Target, the tRNA threonylcarbamoyladenosine biosynthesis protein TsaE from the FCB group: MTKELGVSGLEELACELAASVKPGDRYFLSGPLGAGKSTFARAFMRCLGVEGAIPSPTFIMDSVYSIRGSGLVVHHIDLYRLEGRREEMQMLGFEEILDSEAVVLIEWPERMEDYRERRGCTVSISNGVTPNSRRVKVEWNLAGY

Starting design, a 70-residue minibinder: PSIKEKIVEKAEQIGFFQFVYEKVLEAYQEMMGEGDYQVAEILKKQLERIPKFLELLKKEYEELKEELAQ

Predicted structure:
Amino acid sequence: MTKELGVSGLEELACELAASVKPGDRYFLSGPLGAGKSTFARAFMRCLGVEGAIPSPTFIMDSVYSIRGSGLVVHHIDLYRLEGRREEMQMLGFEEILDSEAVVLIEWPERMEDYRERRGCTVSISNGVTPNSRRVKVEWNLAGY
Amino acid sequence: PSIKEKIVEKAEQIGFFQFVYEKVLEAYQEMMGEGDYQVAEILKKQLERIPKFLELLKKEYEELKEELAQ
Repeated sequence: MTKELGVSGLEELACELAASVKPGDRYFLSGPLGAGKSTFARAFMRCLGVEGAIPSPTFIMDSVYSIRGSGLVVHHIDLYRLEGRREEMQMLGFEEILDSEAVVLIEWPERMEDYRERRGCTVSISNGVTPNSRRVKVEWNLAGY
Repeated sequence: PSIKEKIVEKAEQIGFFQFVYEKVLEAYQEMMGEGDYQVAEILKKQLERIPKFLELLKKEYEELKEELAQ
């Protein structure tokens, strides 16, 4: 499913997806720098019930937040600064996180060599026809569901 | 990329993960102070992993420097 969306439309989509989140769900946020991945991620986490400040994960790599009223956490991971080697993923514990019941948002999932083969939702954000719009494609990989 | 470019990129990666360690430590201390022990325990695991990853990066950095010297 592909849509042309402004900022508020992107945030509404994020909230719609957040409403159906289950433990262990994964969201792969693909798109060029500045496309709106962090805007999507912040709205998504806010609608999940994350409270307080949600800074960009680019400077932290893996930001962890409690989901209000739940025993779950959400990991907001930015892989931009990784080379994408399996050793990096293992040493930083990302494979364990992906196999957990935590909700996971990953920016720059292309750094993982097999991300399209993994179960989860890929949200691809690219520039739209105007400077204020974005083309957004939502794809579910239901492998192993 | 050239060996010199790889050395620069590795040094930047090392600096970035040193900075990440400091930020995770700050977040850990904040979560402990707020009583969010579930998140704090997750952050503690990150504090244990990052130094080991930094040792790998530093080893690779030294290997690149040795390669350049040949």

The binder lays two helices against the target. Its first helix meets the target loops around F59–M61 and R81–E83. Its second runs from the target's strand residues D62, V64, S66 and V73 to a helical patch that includes E87, M91, L92 and E96.

All structures and binding outcomes here come from computer prediction, with none measured in the lab. Every replacement is in the binder, and each variant is built on and compared with the running best, initially the starting design.

## Variant 1

What do V39->M and L56->M, both in the second helix, do?

Result: The variant ranks worse. M56 keeps leucine's contacts with target E87 and M91, but M39 gives up valine's packing on target V64 and S66. Nearby, binder D36 and Q38 lose their hydrogen bonds, suggesting that the longer side chain unsettles this end.

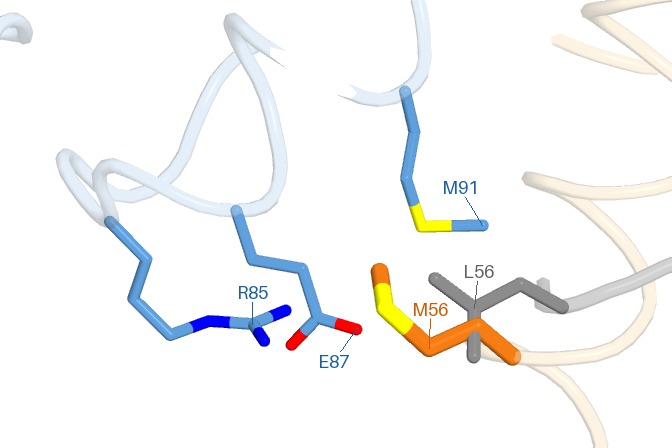
L56->M near target R85, E87 and M91, with the old side chain gray, the new one orange and target residues blue. Dashes in these pictures mark polar contacts in a single prediction; the text goes by what most predictions agree on, which may be fewer bonds.

## Variant 2

How does the binder fare with K23->E and F53->D, one in each helix?

Result: Predicted binding is far weaker, and no reliable bound arrangement emerges. K23 only grazed target I60, whereas F53 sat against target L82, E88, M91 and L92. A small, charged aspartate probably suits that largely greasy patch poorly.

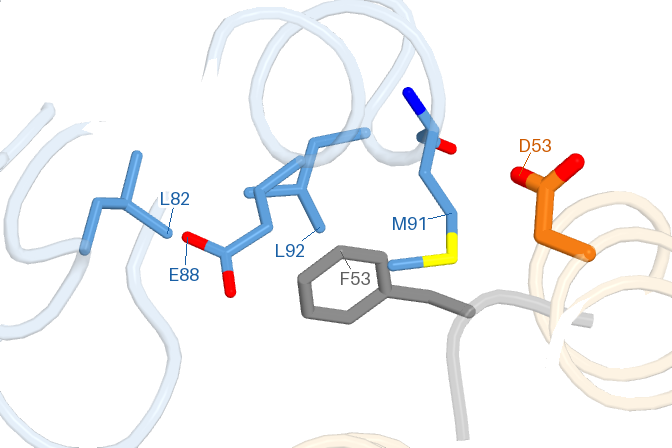
F53->D with target L82, E88, M91 and L92.

## Variant 3

What follows from K10->V in the first helix and R49->A in the second?

Result: The pair is predicted to weaken binding greatly. Two salt bridges disappear, from K10 to target E83 and from R49 to target E96. Alanine still touches target L92 but no longer reaches G93. Either position could account for the drop.

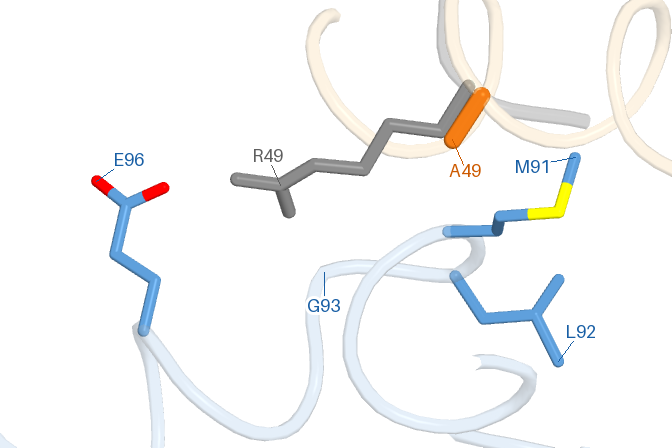
R49->A with target L92, G93 and E96.

## Variant 4

What happens with Q46->S and F53->M in the second helix?

Result: This variant ranks far worse, and its placement on the target is uncertain. Serine may be too short for Q46's hydrogen bond to target D62, while methionine, though hydrophobic, lacks F53's broad ring.

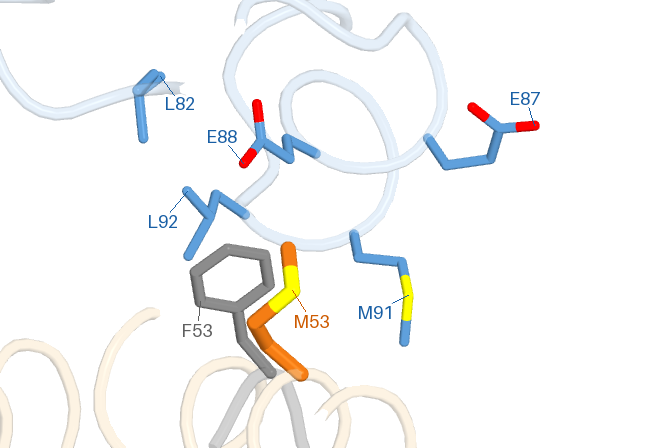
F53->M with target L82, M91 and L92.

## Variant 5

How do V20->M and R49->W, one in each helix, compare?

Result: Predicted binding is weaker. M20 extends valine's contact with target I60 to F59 and M61, and W49 lies against target M61, M91 and L92. However, the salt bridge to target E96 is gone and binder F17 leaves target L92. The added bulk apparently does not repay those losses.

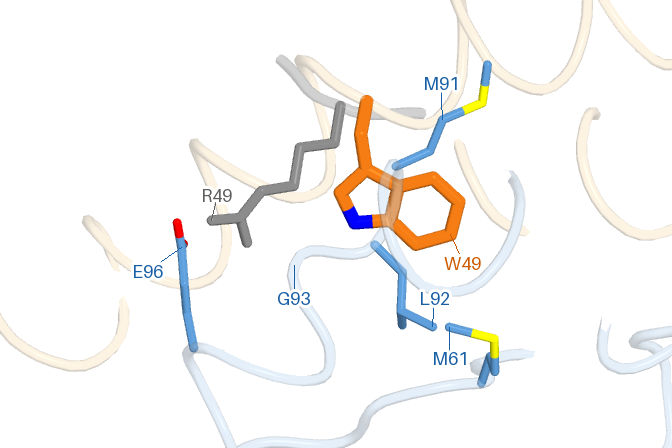
R49->W with target M61, M91, L92 and E96.

## Variant 6

What is the effect of F16->Y in the first helix and E60->Q in the second?

Result: The ranking is about the same. Y16 stays against target R81 but leaves F59, and neutral Q60 drops the salt bridge to target R85. Neither contact appears essential.

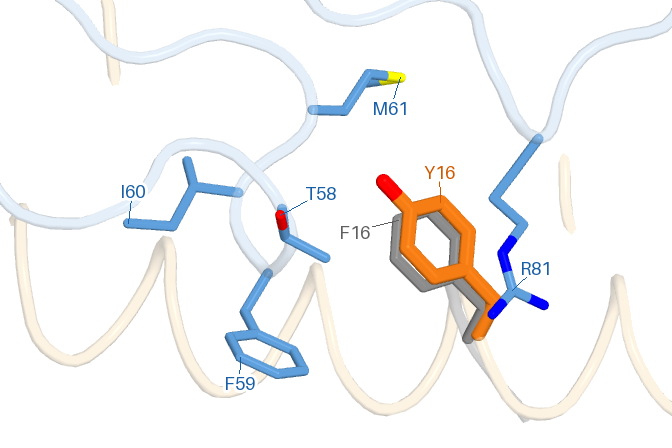
F16->Y with target F59 and R81.

## Variant 7

Do I50->L and L68->Y, both in the second helix, matter?

Result: Predicted binding hardly changes. Neither original residue steadily touches the target, nor does Y68, and L50 only brushes target L92. Both positions seem peripheral to the interface.

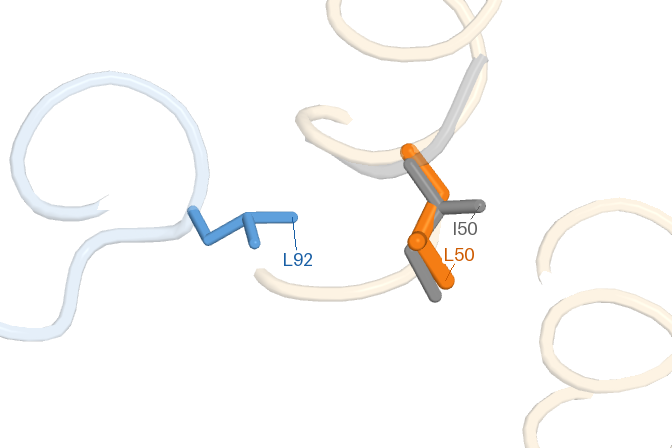
I50->L with target L92.

## Variant 8

What comes of F53->N and E60->L in the second helix?

Result: The variant ranks far worse, with no dependable model of the complex. Polar asparagine replaces the ring against target L82, M91 and L92, and leucine cannot form a salt bridge to target R85. Since variant 6 lost that bridge at little cost, F53->N is the likelier cause.

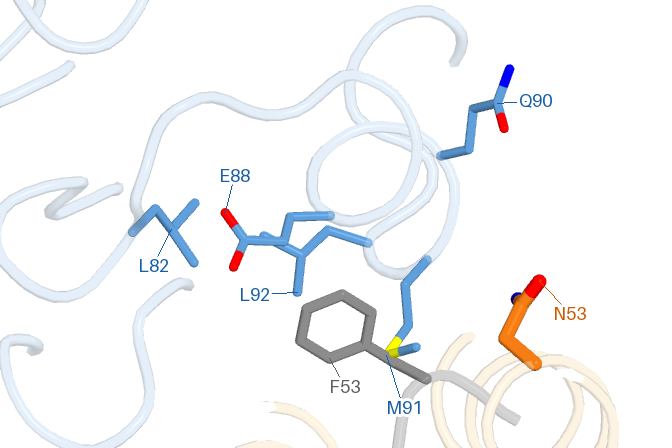
F53->N with target L82, E88, M91 and L92.

## Variant 9

What do V39->K and I42->F, early in the second helix, bring?

Result: They are predicted to weaken binding. F42 trades target V73 for D62, H75 and I97 while keeping V64, but K39 scarcely reaches V64 and loses S66. Binder D36 and Q38 lose their hydrogen bonds, as in variant 1, hinting that compact V39 helps seat this end.

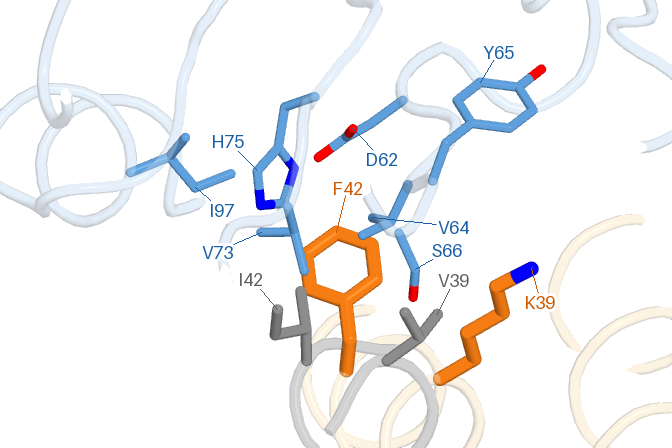
I42->F and V39->K with target D62, V64, S66, V73 and H75.

## Variant 10

How does L56->K fare with E60->Q, farther along that helix?

Result: The variant ranks about level. K56 keeps leucine's contact with target M91 and forms a salt bridge to E87. That may offset the lost bridges from binder E60 to target R85 and binder K10 to target E83.

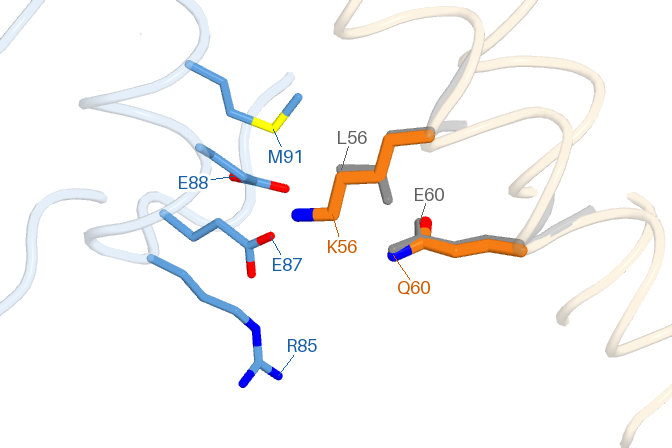
L56->K and E60->Q with target R85, E87 and M91.

## Variant 11

What if E60->Q accompanies V20->T in the first helix?

Result: Predicted binding stays much the same. Threonine exchanges valine's packing on target I60 for a hydrogen bond to the target's F59 backbone. Q60 again has no lasting target contact.

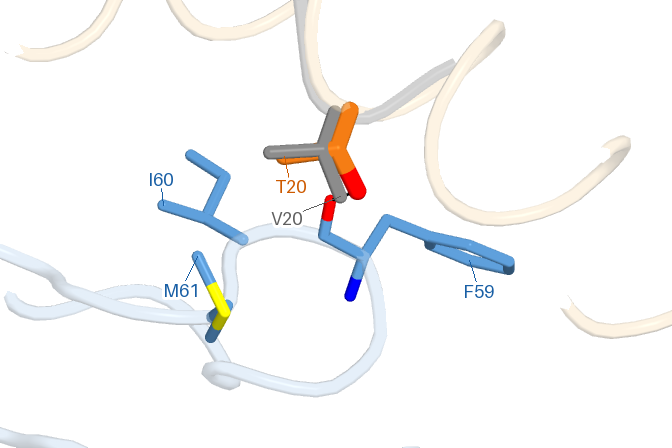
V20->T with target F59 and I60.

## Variant 12

What do E9->W in the first helix and L56->F in the second do?

Result: Predicted binding is stronger, and this variant becomes the running best. E9 had no steady partner, whereas W9 rests on target R81 and E83. F56 keeps target M91 and adds R85. Flat rings can cover the hydrocarbon stems of charged side chains, which may explain the gain, though neither replacement is tested alone.

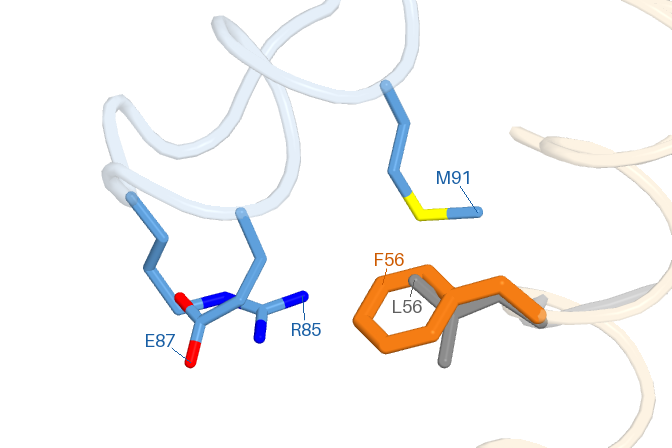
L56->F with target R85, E87 and M91.

## Variant 13

How do V20->S and K23->N, both in the first helix, perform?

Result: The variant ranks better and is carried forward as the running best. In the previous design, V20 only grazed target F59, and K23 target I60. Now S20 hydrogen-bonds to the target backbone at F59, while N23 does so at T58 and lies against I60. Short polar side chains seem to suit this loop's exposed backbone, although T20 made a similar bond in variant 11 without a net gain.

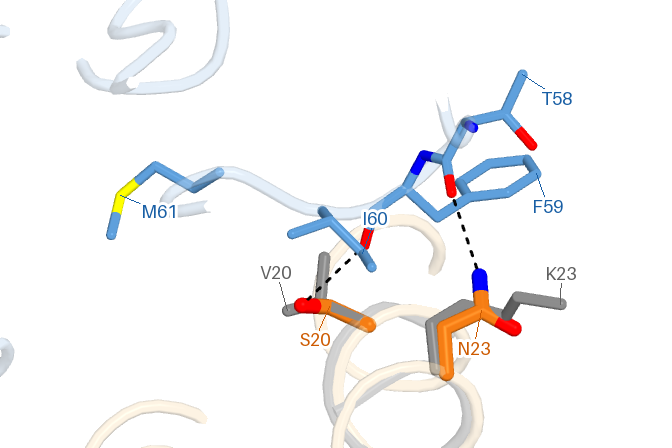
V20->S and K23->N with target T58, F59 and I60.

## Variant 14

What happens with I3->V and W9->F, early in the first helix?

Result: The ranking barely moves. Position 3 has no steady target contact either way. F9 touches target L82 and E83 where W9 touched R81 and E83, so a smaller ring appears adequate.

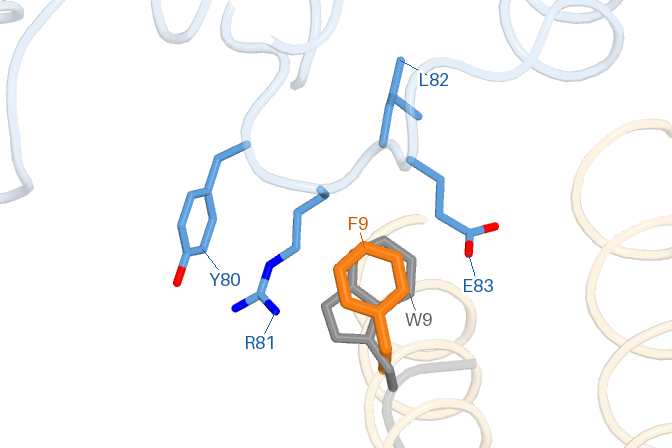
W9->F with target R81, L82 and E83.

## Variant 15

What follows from F19->M and I42->R, one in each helix?

Result: Predicted binding is similar. M19 preserves the contact with target F59. R42 keeps isoleucine's packing on target V64 and V73, presumably through its long stem, and adds a hydrogen bond to H75 without evident benefit.

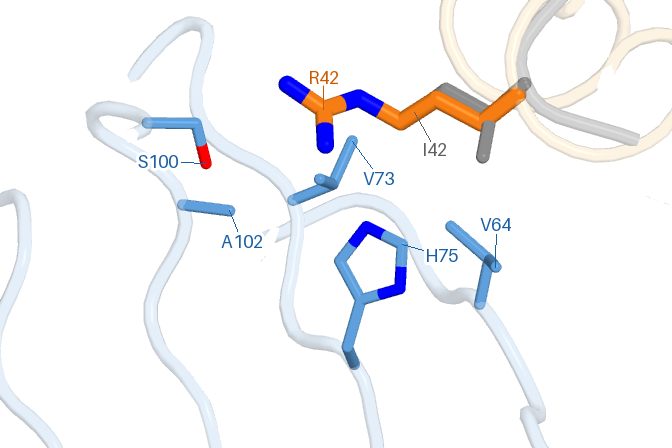
I42->R with target V64, V73 and H75.

## Variant 16

What about F16->Y with D36->E, in the loop between the helices?

Result: This variant ranks about the same. Y16 retains packing on target F59, M61 and R81 and adds hydrogen bonds to the I60 and M61 backbone, but binder F17 loses target M61. E36 preserves the hydrogen bond to target S66.

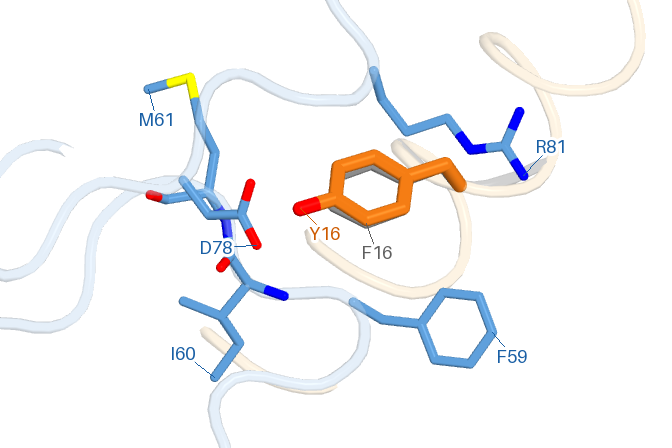
F16->Y with target F59, I60, M61 and R81.

## Variant 17

How do K10->R and N23->D in the first helix compare?

Result: Predicted binding is essentially unchanged. R10 keeps the salt bridge to target E83 and remains near like-charged R85. D23 stays against target I60 and shifts the backbone hydrogen bond from T58 to F59, so both positions keep much of their role.

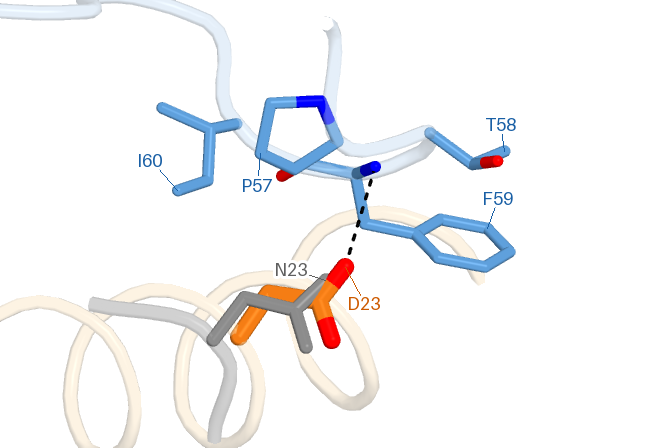
N23->D with target T58, F59 and I60.

## What this target wants

The overall best is variant 13, which carries E9->W, L56->F, V20->S and K23->N. It ranks far better than the starting design, and its interface is predicted with confidence.

Final sequence: PSIKEKIVWKAEQIGFFQFSYENVLEAYQEMMGEGDYQVAEILKKQLERIPKFLEFLKKEYEELKEELAQ

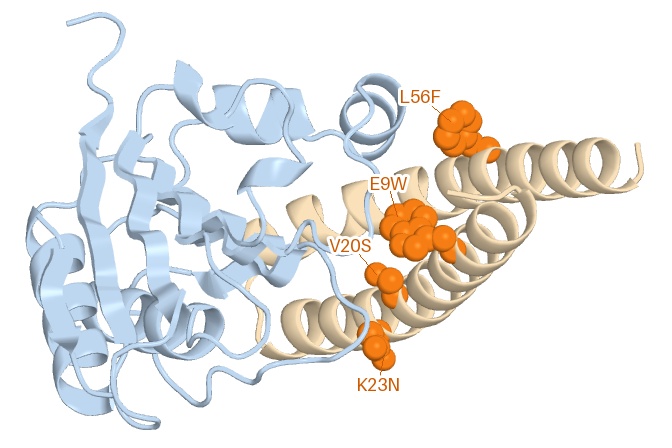
The final complex, with the target pale blue, the binder pale orange and side chains changed from the start as orange spheres.

The predictions favor a hydrophobic center, with binder F53 against target L82, M91 and L92, and binder F16 and F17 reaching target M61. They also favor aromatic rings at binder positions 9 and 56, over target E83 and M91 respectively, and short polar side chains at 20 and 23 that bond to the target's T58–F59 backbone.

The best design also keeps compact V39 on target V64, Q46 bonded to target D62, and salt bridges from K10 to target E83 and R49 to target E96. Binder positions 3, 19, 50, 60 and 68 appear more forgiving.

The predictions argue against losing the ring at 53, lengthening the side chain at 39 or removing the positive charge at 49. Every variant that did so ranks worse, though each also carried a second replacement.